# Reading a nanobody interface with CcdA, mutant by mutant

The target is cytochrome c biogenesis protein CcdA from Pseudomonadota, and the sequence used here may be just one domain of it.

Target sequence: MKFIVIETTYPNLQQAKNLAEILLKNKFAACVQFQKIESTYVWEGKIENSHEILVSIKTISSFFDEIEKIIKKHHSYETPQIIATVINQGSKDYLEWVEKSLA

The binder is a 118-residue nanobody (VHH).

Starting sequence: QVQLQESGGGLVQAGGSLRLSCAASGSISRNNAMGWYRQAPGKEREFVAAINRYEGGSYADSVKGRFTISRDNAKNTVYLQMNSLKPEDTAVYYCAVYRPLPGGVGYWGQGTQVTVSS

Here is the predicted structure of the unmutated complex.
């Protein structure tokens, strides 16, 4: 079992909160955090910039596939960012709380 | 490449209802999510509702329970049913088509005025 952070982005906070509610209700996430970000990328041959919300989901590796399905089902992008980073170390009390919060 | 035409705005008394429509033409797929934003005078444009290809809807907290988004994929048209309207709902309402990849809204409509009188 590995603790992970799953990241996705949304165009606005309200859509990001809708995802968080689903994940928390089903106990697939212990905590969902939001950050306002600027994204820069190439679109139709031009460098473009947009404002988005970065969503960070604290969970365990065994829930990745189910969380991916939920994100895809409840997203406005056809191909959203869905990536995971392993939590290599964390404080014991915090990681115990994360595990206890999950289904 | 994508043109959006909103309709259905107007003047309505508080407590009333309006239905907005937005027809999309051009290089659009049924896989694109569509949505509605609004902008009141002196305020920033804000999210109202969005609907994806699975017809799952998402809503701003301020409109939950009063507004319903729906779509007709055969017509590439998105609808916003607005019930129990309040003066605070007065704004220009913009249709939006989301990008298939991250980056938010790809195309905007010209907007339609909704005015709710007390």

The site spans helical target residues such as Q15, N18 and K73, strand residues including Y41, W43, E48 and E52, and loops containing P11, N12 and H75 through Q81. Numbering is sequential along each chain, with no antibody scheme applied. All structures and binding outcomes here are computed rather than measured. Each mutant is compared with the parent sequence, meaning the best design so far, and every replacement is in the nanobody.

## 1. Y98N

Y98 in CDR3 rests against target P11 and S76. Replacing it with asparagine is strongly disfavored by the calculation, and the parent sequence stays. No reliable pose emerges, so there are no new contacts to inspect. A small polar amide probably cannot cover the proline the way an aromatic ring does.

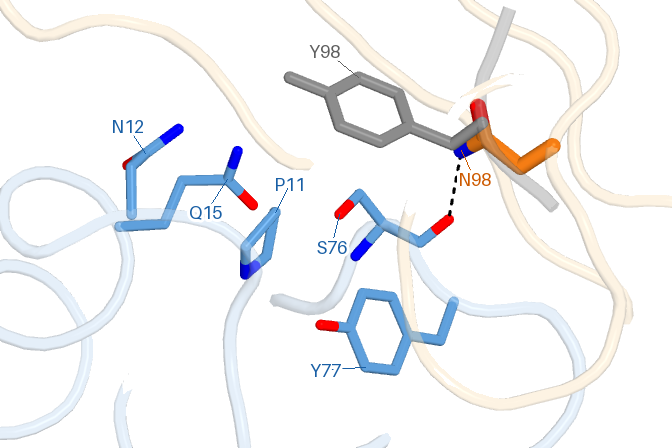
Y98N near target P11, Q15 and S76, with the old side chain gray, the new one orange and target residues blue. Throughout, dashed lines are the polar contacts of just the one model drawn; some don't hold up in repeat predictions, and the text doesn't count them.

## 2. Y98I/R99G

Y98 again gives up the ring that touches P11 and S76. Its neighbor R99 lies against target Y41 and W43, hydrogen-bonds to Y41 and forms a salt bridge with E48. The pair is predicted to bind far worse and is dropped. The complex cannot be placed with confidence. Losing two large interface side chains is a plausible cause, though their shares cannot be separated.

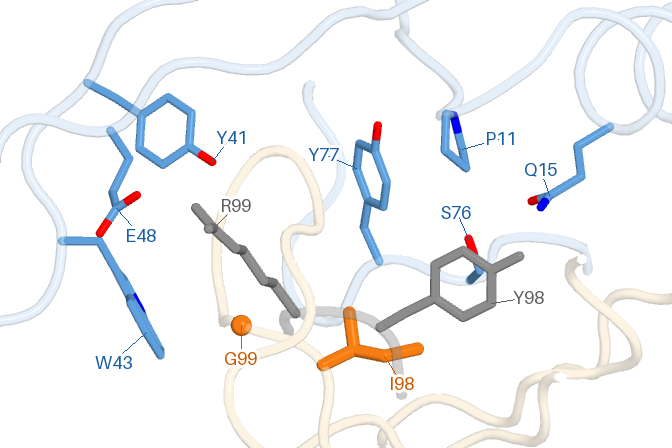
Y98I/R99G with target P11, Y41, W43, E48 and S76.

## 3. S58T/P100R

S58 in CDR2 only grazes target Q15 and N18. P100 in CDR3 touches W43, and its backbone hydrogen-bonds to the backbone of E78 and T79. This mutant is predicted to strengthen binding and becomes the parent sequence.

T58, with its added methyl group, now sits against Q15 and N18. R100 gives up W43 but keeps the backbone pairing, and its side chain lies along E78 and forms a salt bridge with it. Nanobody Y98 also gains a hydrogen bond to Q15. Closer packing and charge pairing could both help, and neither replacement can be credited alone.

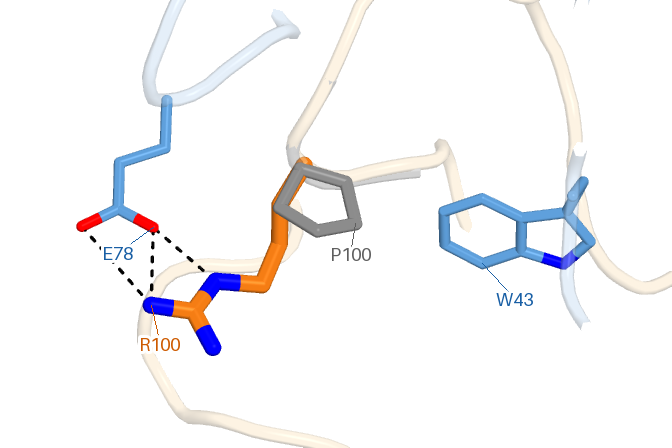
P100R beside target W43 and E78.

## 4. L101H

L101 in CDR3 leans on target T79. Histidine is predicted to be tolerated, with no clear gain, so leucine stays. H101 touches the same threonine, which suggests that this contact does not require an aliphatic side chain.

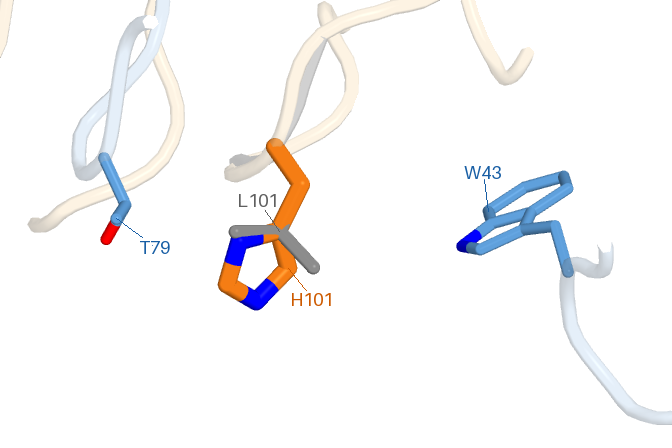
L101H with target W43 and T79.

## 5. G56V

G56 in CDR2 has no consistent contact with the target. Valine here is favored by the calculation and joins the parent sequence. V56 settles against target K73. Lysine has a long hydrocarbon stem below its charged tip, and a compact hydrophobic side chain probably gains by covering part of it.

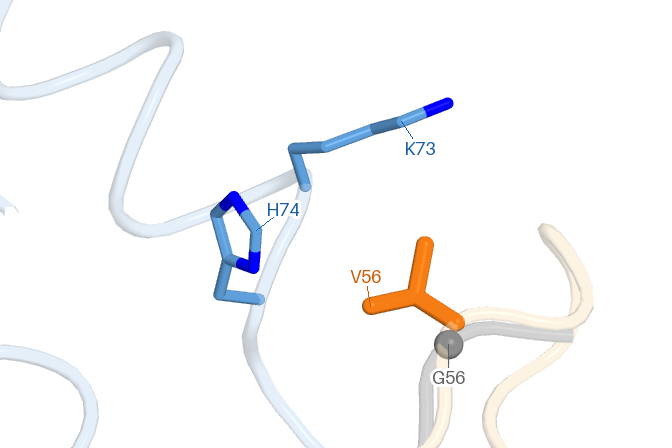
G56V next to target K73 and H74.

## 6. P102M

P102 in CDR3 sits against target Y77 and P80. Methionine leaves predicted binding about the same and is not kept. M102 contacts Y41 instead, and nanobody L101 loses T79, while N31 gains a hydrogen bond to target E78 and R99 has one to Y41. The gains and losses may roughly cancel.

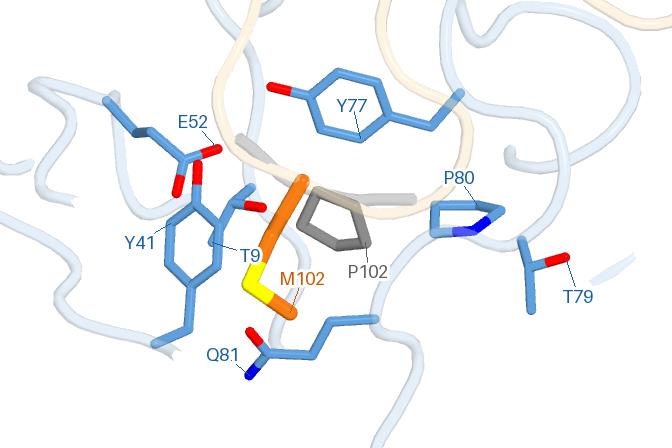
P102M among target Y41, Y77, T79 and P80.

## 7. Y54E/R99I

Y54 in CDR2 touches target K73, and in the current parent sequence R99 contacts W43 and pairs with E48. The calculation strongly disfavors this combination, so it is discarded.

E54 makes no lasting contact, despite having the opposite charge to K73. I99 lies against Y41 and W43 but cannot form the salt bridge. Nanobody Y98 loses its bond to Q15, while the G103 backbone gains one to target S50. Either the lost packing or the lost ion pair could be responsible.

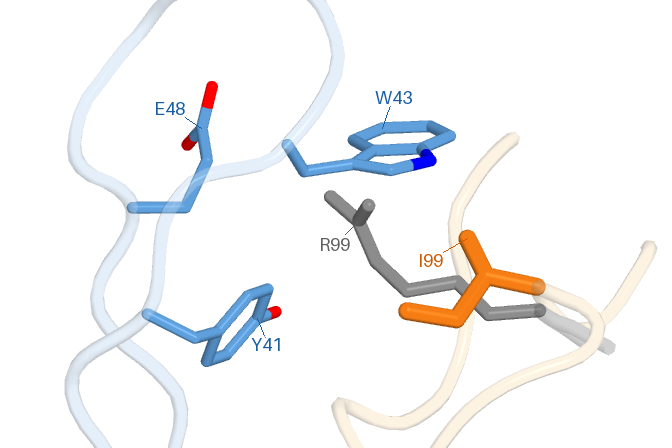
R99I with target Y41, W43 and E48.

## 8. A33K/R100E

A33 in CDR1 touches target S76, while R100 pairs with the backbone of E78 and T79 and with the charge of E78. Together these replacements are predicted to be severely damaging, and neither is kept. No dependable pose is found. Glutamate would be expected to repel E78, and lysine may not fit where alanine does, but both explanations are inferences.

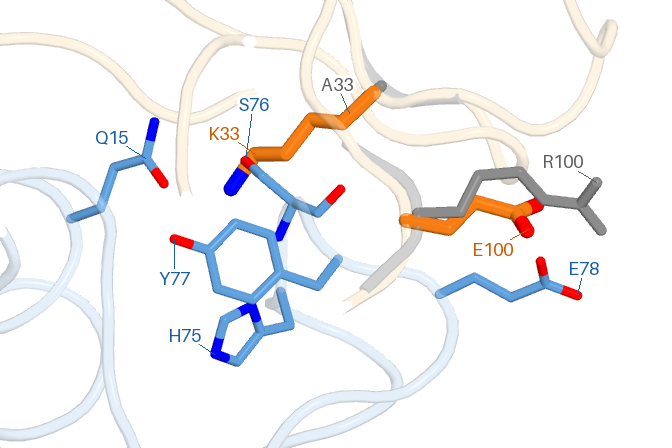
A33K/R100E laid onto the parent sequence's pose, near target S76, Y77 and E78.

## 9. Y54Q/R100I

Y54 covers target K73, and R100 makes both backbone and side-chain contacts with E78. The mutant is predicted to bind worse, leaving the parent sequence in place.

Q54 only brushes K72 and K73. I100 keeps the backbone bonds to E78 and T79 and still touches E78, but the salt bridge is gone. Again, nanobody Y98 loses its Q15 bond and G103 gains one to S50. Backbone pairing evidently survives without arginine, so the cost may come from the missing charge, the looser contact at 54, or both.

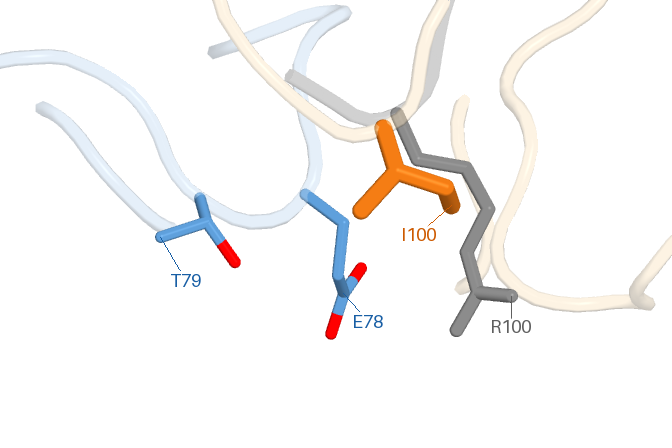
R100I beside target E78 and T79.

## 10. N32R

N32 in CDR1 has no regular partner on the target. Arginine makes no appreciable difference to predicted binding and is not carried forward. R32 just reaches E78, without a salt bridge. Nanobody V56 gains H74 and G103 bonds to S50, but N31 loses E78 and R99 loses its pairing with E48. Merely placing more positive charge near E78 seems insufficient.

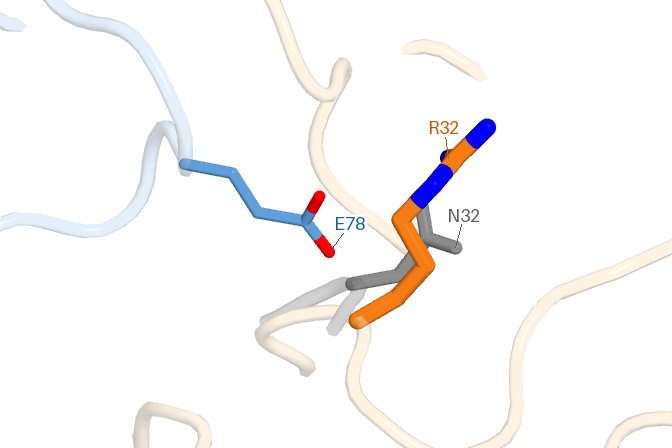
N32R near target E78.

## 11. N31S

N31 in CDR1 rests on target E78. The calculation is indifferent to serine here, and asparagine remains. S31 preserves the contact, so the amide appears dispensable.

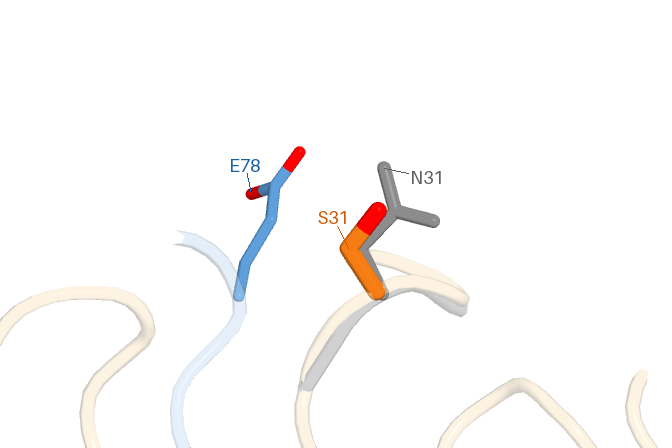
N31S beside target E78.

## 12. Y54W/G104K

Y54 contacts target K73, and G104 in CDR3 hydrogen-bonds through its backbone to Y77. This pair is predicted to weaken binding and is set aside.

W54 still covers K73, whereas K104 touches S50 and loses the Y77 bond. Nanobody Y98 also loses its Q15 bond, although V56 gains H74 and R99 bonds to Y41. The altered contacts make position 104 the likelier cause, but tryptophan is not tested alone.

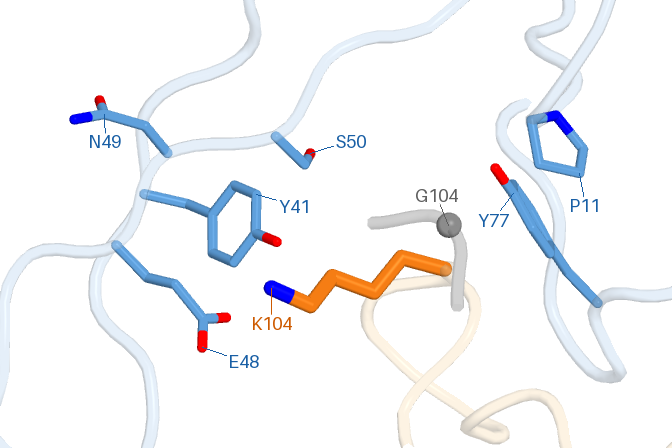
G104K with target Y41, S50 and Y77.

## 13. T58H/G103M

T58 sits on target Q15 and N18, while the backbone of G103 in CDR3 hydrogen-bonds to E52 and Y77. Binding is predicted to weaken sharply, so the parent sequence stands.

H58 touches Q15 and H74 and hydrogen-bonds to N18, and R99 bonds to Y41. M103, however, trades its backbone bonds for packing on S39 and Y41, and nanobody P102 comes away from Y77 and P80. A side chain at 103 probably displaces the loop tip, though histidine may also contribute to the loss.

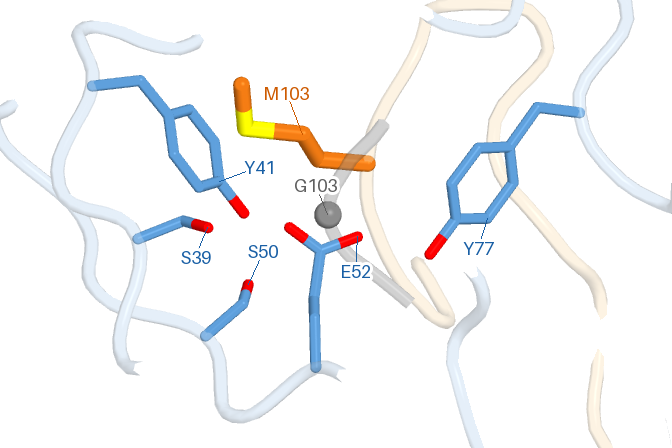
G103M among target S39, Y41, E52 and Y77.

## 14. Y59H

Y59 in CDR2 makes only glancing contact with target Q14. Histidine is predicted to be neutral and is not adopted. H59 is just as peripheral, which probably explains why the swap matters so little.

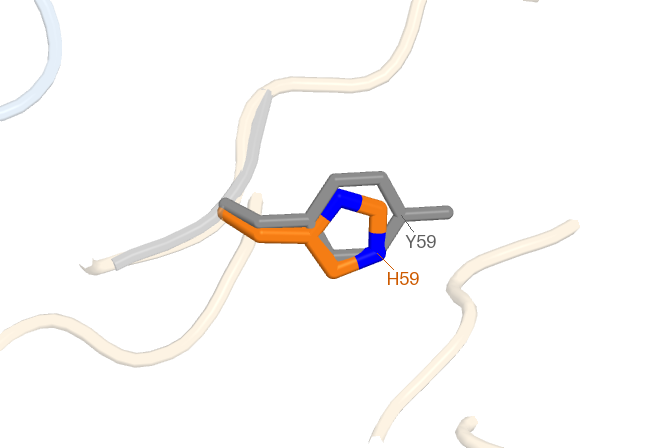
Y59H, with no target residue close enough to be drawn.

## 15. P102W

P102 lies against target Y77 and P80. Tryptophan is disfavored by the calculation, so proline stays. W102 moves to Y41, and nanobody R99 hydrogen-bonds to that same tyrosine. Methionine makes a similar switch without a predicted penalty, so leaving Y77 and P80 cannot be the whole explanation. The bulky, rigid indole may be harder to accommodate than a flexible chain.

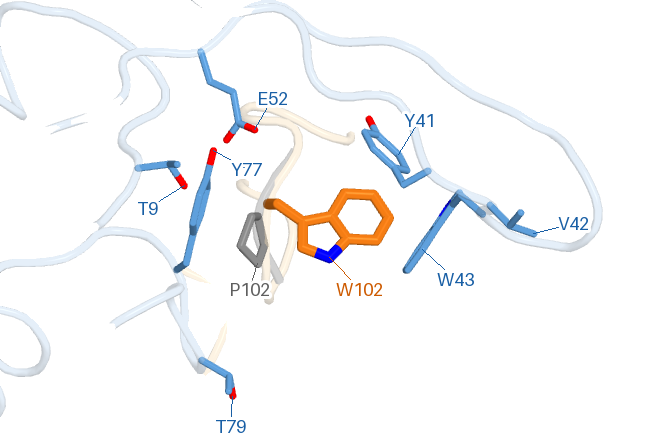
P102W with target Y41, W43, Y77 and T79.

## 16. Y54L

Y54 packs against target K73. Leucine is predicted to bind about equally well, and the parent sequence is unchanged. L54 holds the K73 contact, and nanobody Y107 picks up target W43. Since leucine and tryptophan keep K73 while glutamate and glutamine largely lose it, this position seems to call for nonpolar surface, aromatic or not.

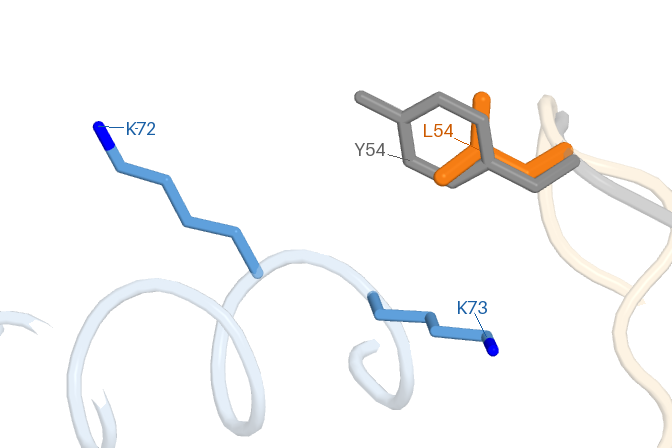
Y54L beside target K72 and K73.

## 17. G104Q

G104 contributes a backbone hydrogen bond to target Y77. Glutamine is predicted to be highly damaging and is rejected. Q104 touches S50 and bonds to the backbone of H51, but the Y77 bond disappears and nanobody P102 loses P80. This single replacement shows that the position matters on its own. Glycine probably allows a close approach or backbone shape that a side chain disrupts.

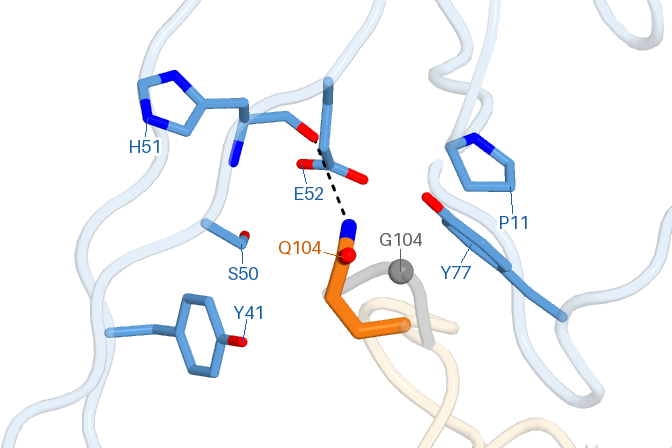
G104Q near target S50, H51 and Y77.

## 18. V56A/G104S

V56 covers target K73, and G104 bonds to Y77. The mutant is predicted to bind much worse and is not kept.

A56 only skims K73 and H74. S104 loses the backbone bond and makes faint contact with Y41, S50 and Y77, while R99 bonds to Y41. Both changes could contribute, but even a small side chain at 104 fails to preserve the Y77 bond.

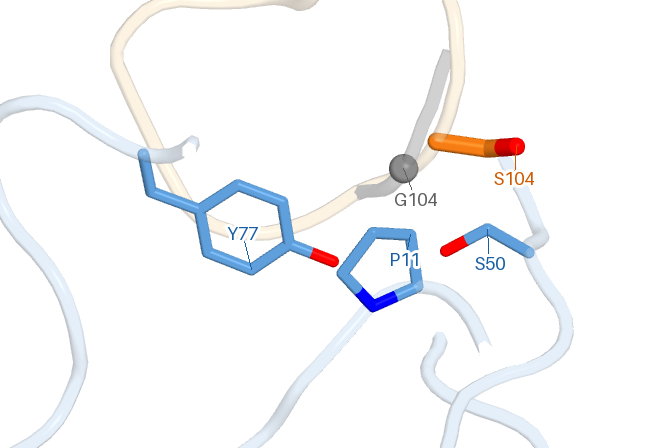
G104S with target P11, S50 and Y77.

## The best design and what the target favors

The best design carries G56V/S58T/P100R. It is predicted to bind far better than the starting nanobody, with a confidently modelled interface.

Final sequence: QVQLQESGGGLVQAGGSLRLSCAASGSISRNNAMGWYRQAPGKEREFVAAINRYEVGTYADSVKGRFTISRDNAKNTVYLQMNSLKPEDTAVYYCAVYRRLPGGVGYWGQGTQVTVSS

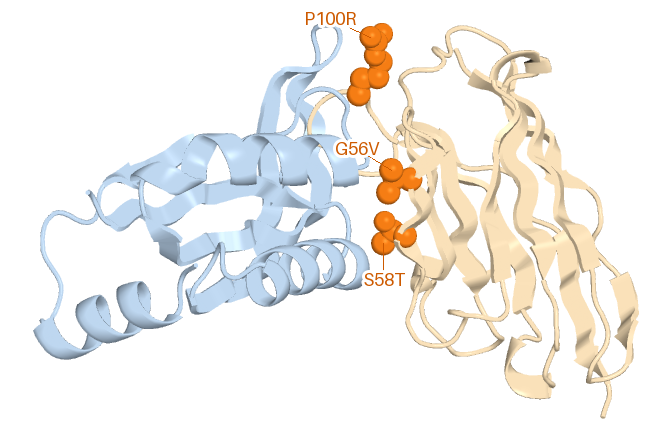
The whole final complex, with the target pale blue, the nanobody pale orange and the side chains that differ from the start shown as orange spheres.

The predictions favor a CDR3 that keeps its close backbone fit. That means tyrosine at 98 against target P11 and S76, and glycines at 103 and 104 for backbone bonds to E52 and Y77. Arginines at 99 and 100 suit target E48 and E78, although the evidence for each comes from double mutants.

In CDR2, the predictions favor nonpolar cover for target K73, from valine at 56 and tyrosine or leucine at 54. Threonine at 58 fits against Q15 and N18. Nanobody Y37, F47, N52 and R53 also contact the target but are untested, while positions 31, 32, 59 and 101 each accept the one alternative tried.

On these calculations, avoid side chains at 104, asparagine at 98 and tryptophan at 102. Also be wary of a side chain at 103, polar replacements at 54, lysine at 33 and removing the positive charge at 99 or 100. Around the CDR3 tip, new side-chain contacts repeatedly fail to make up for lost backbone hydrogen bonds.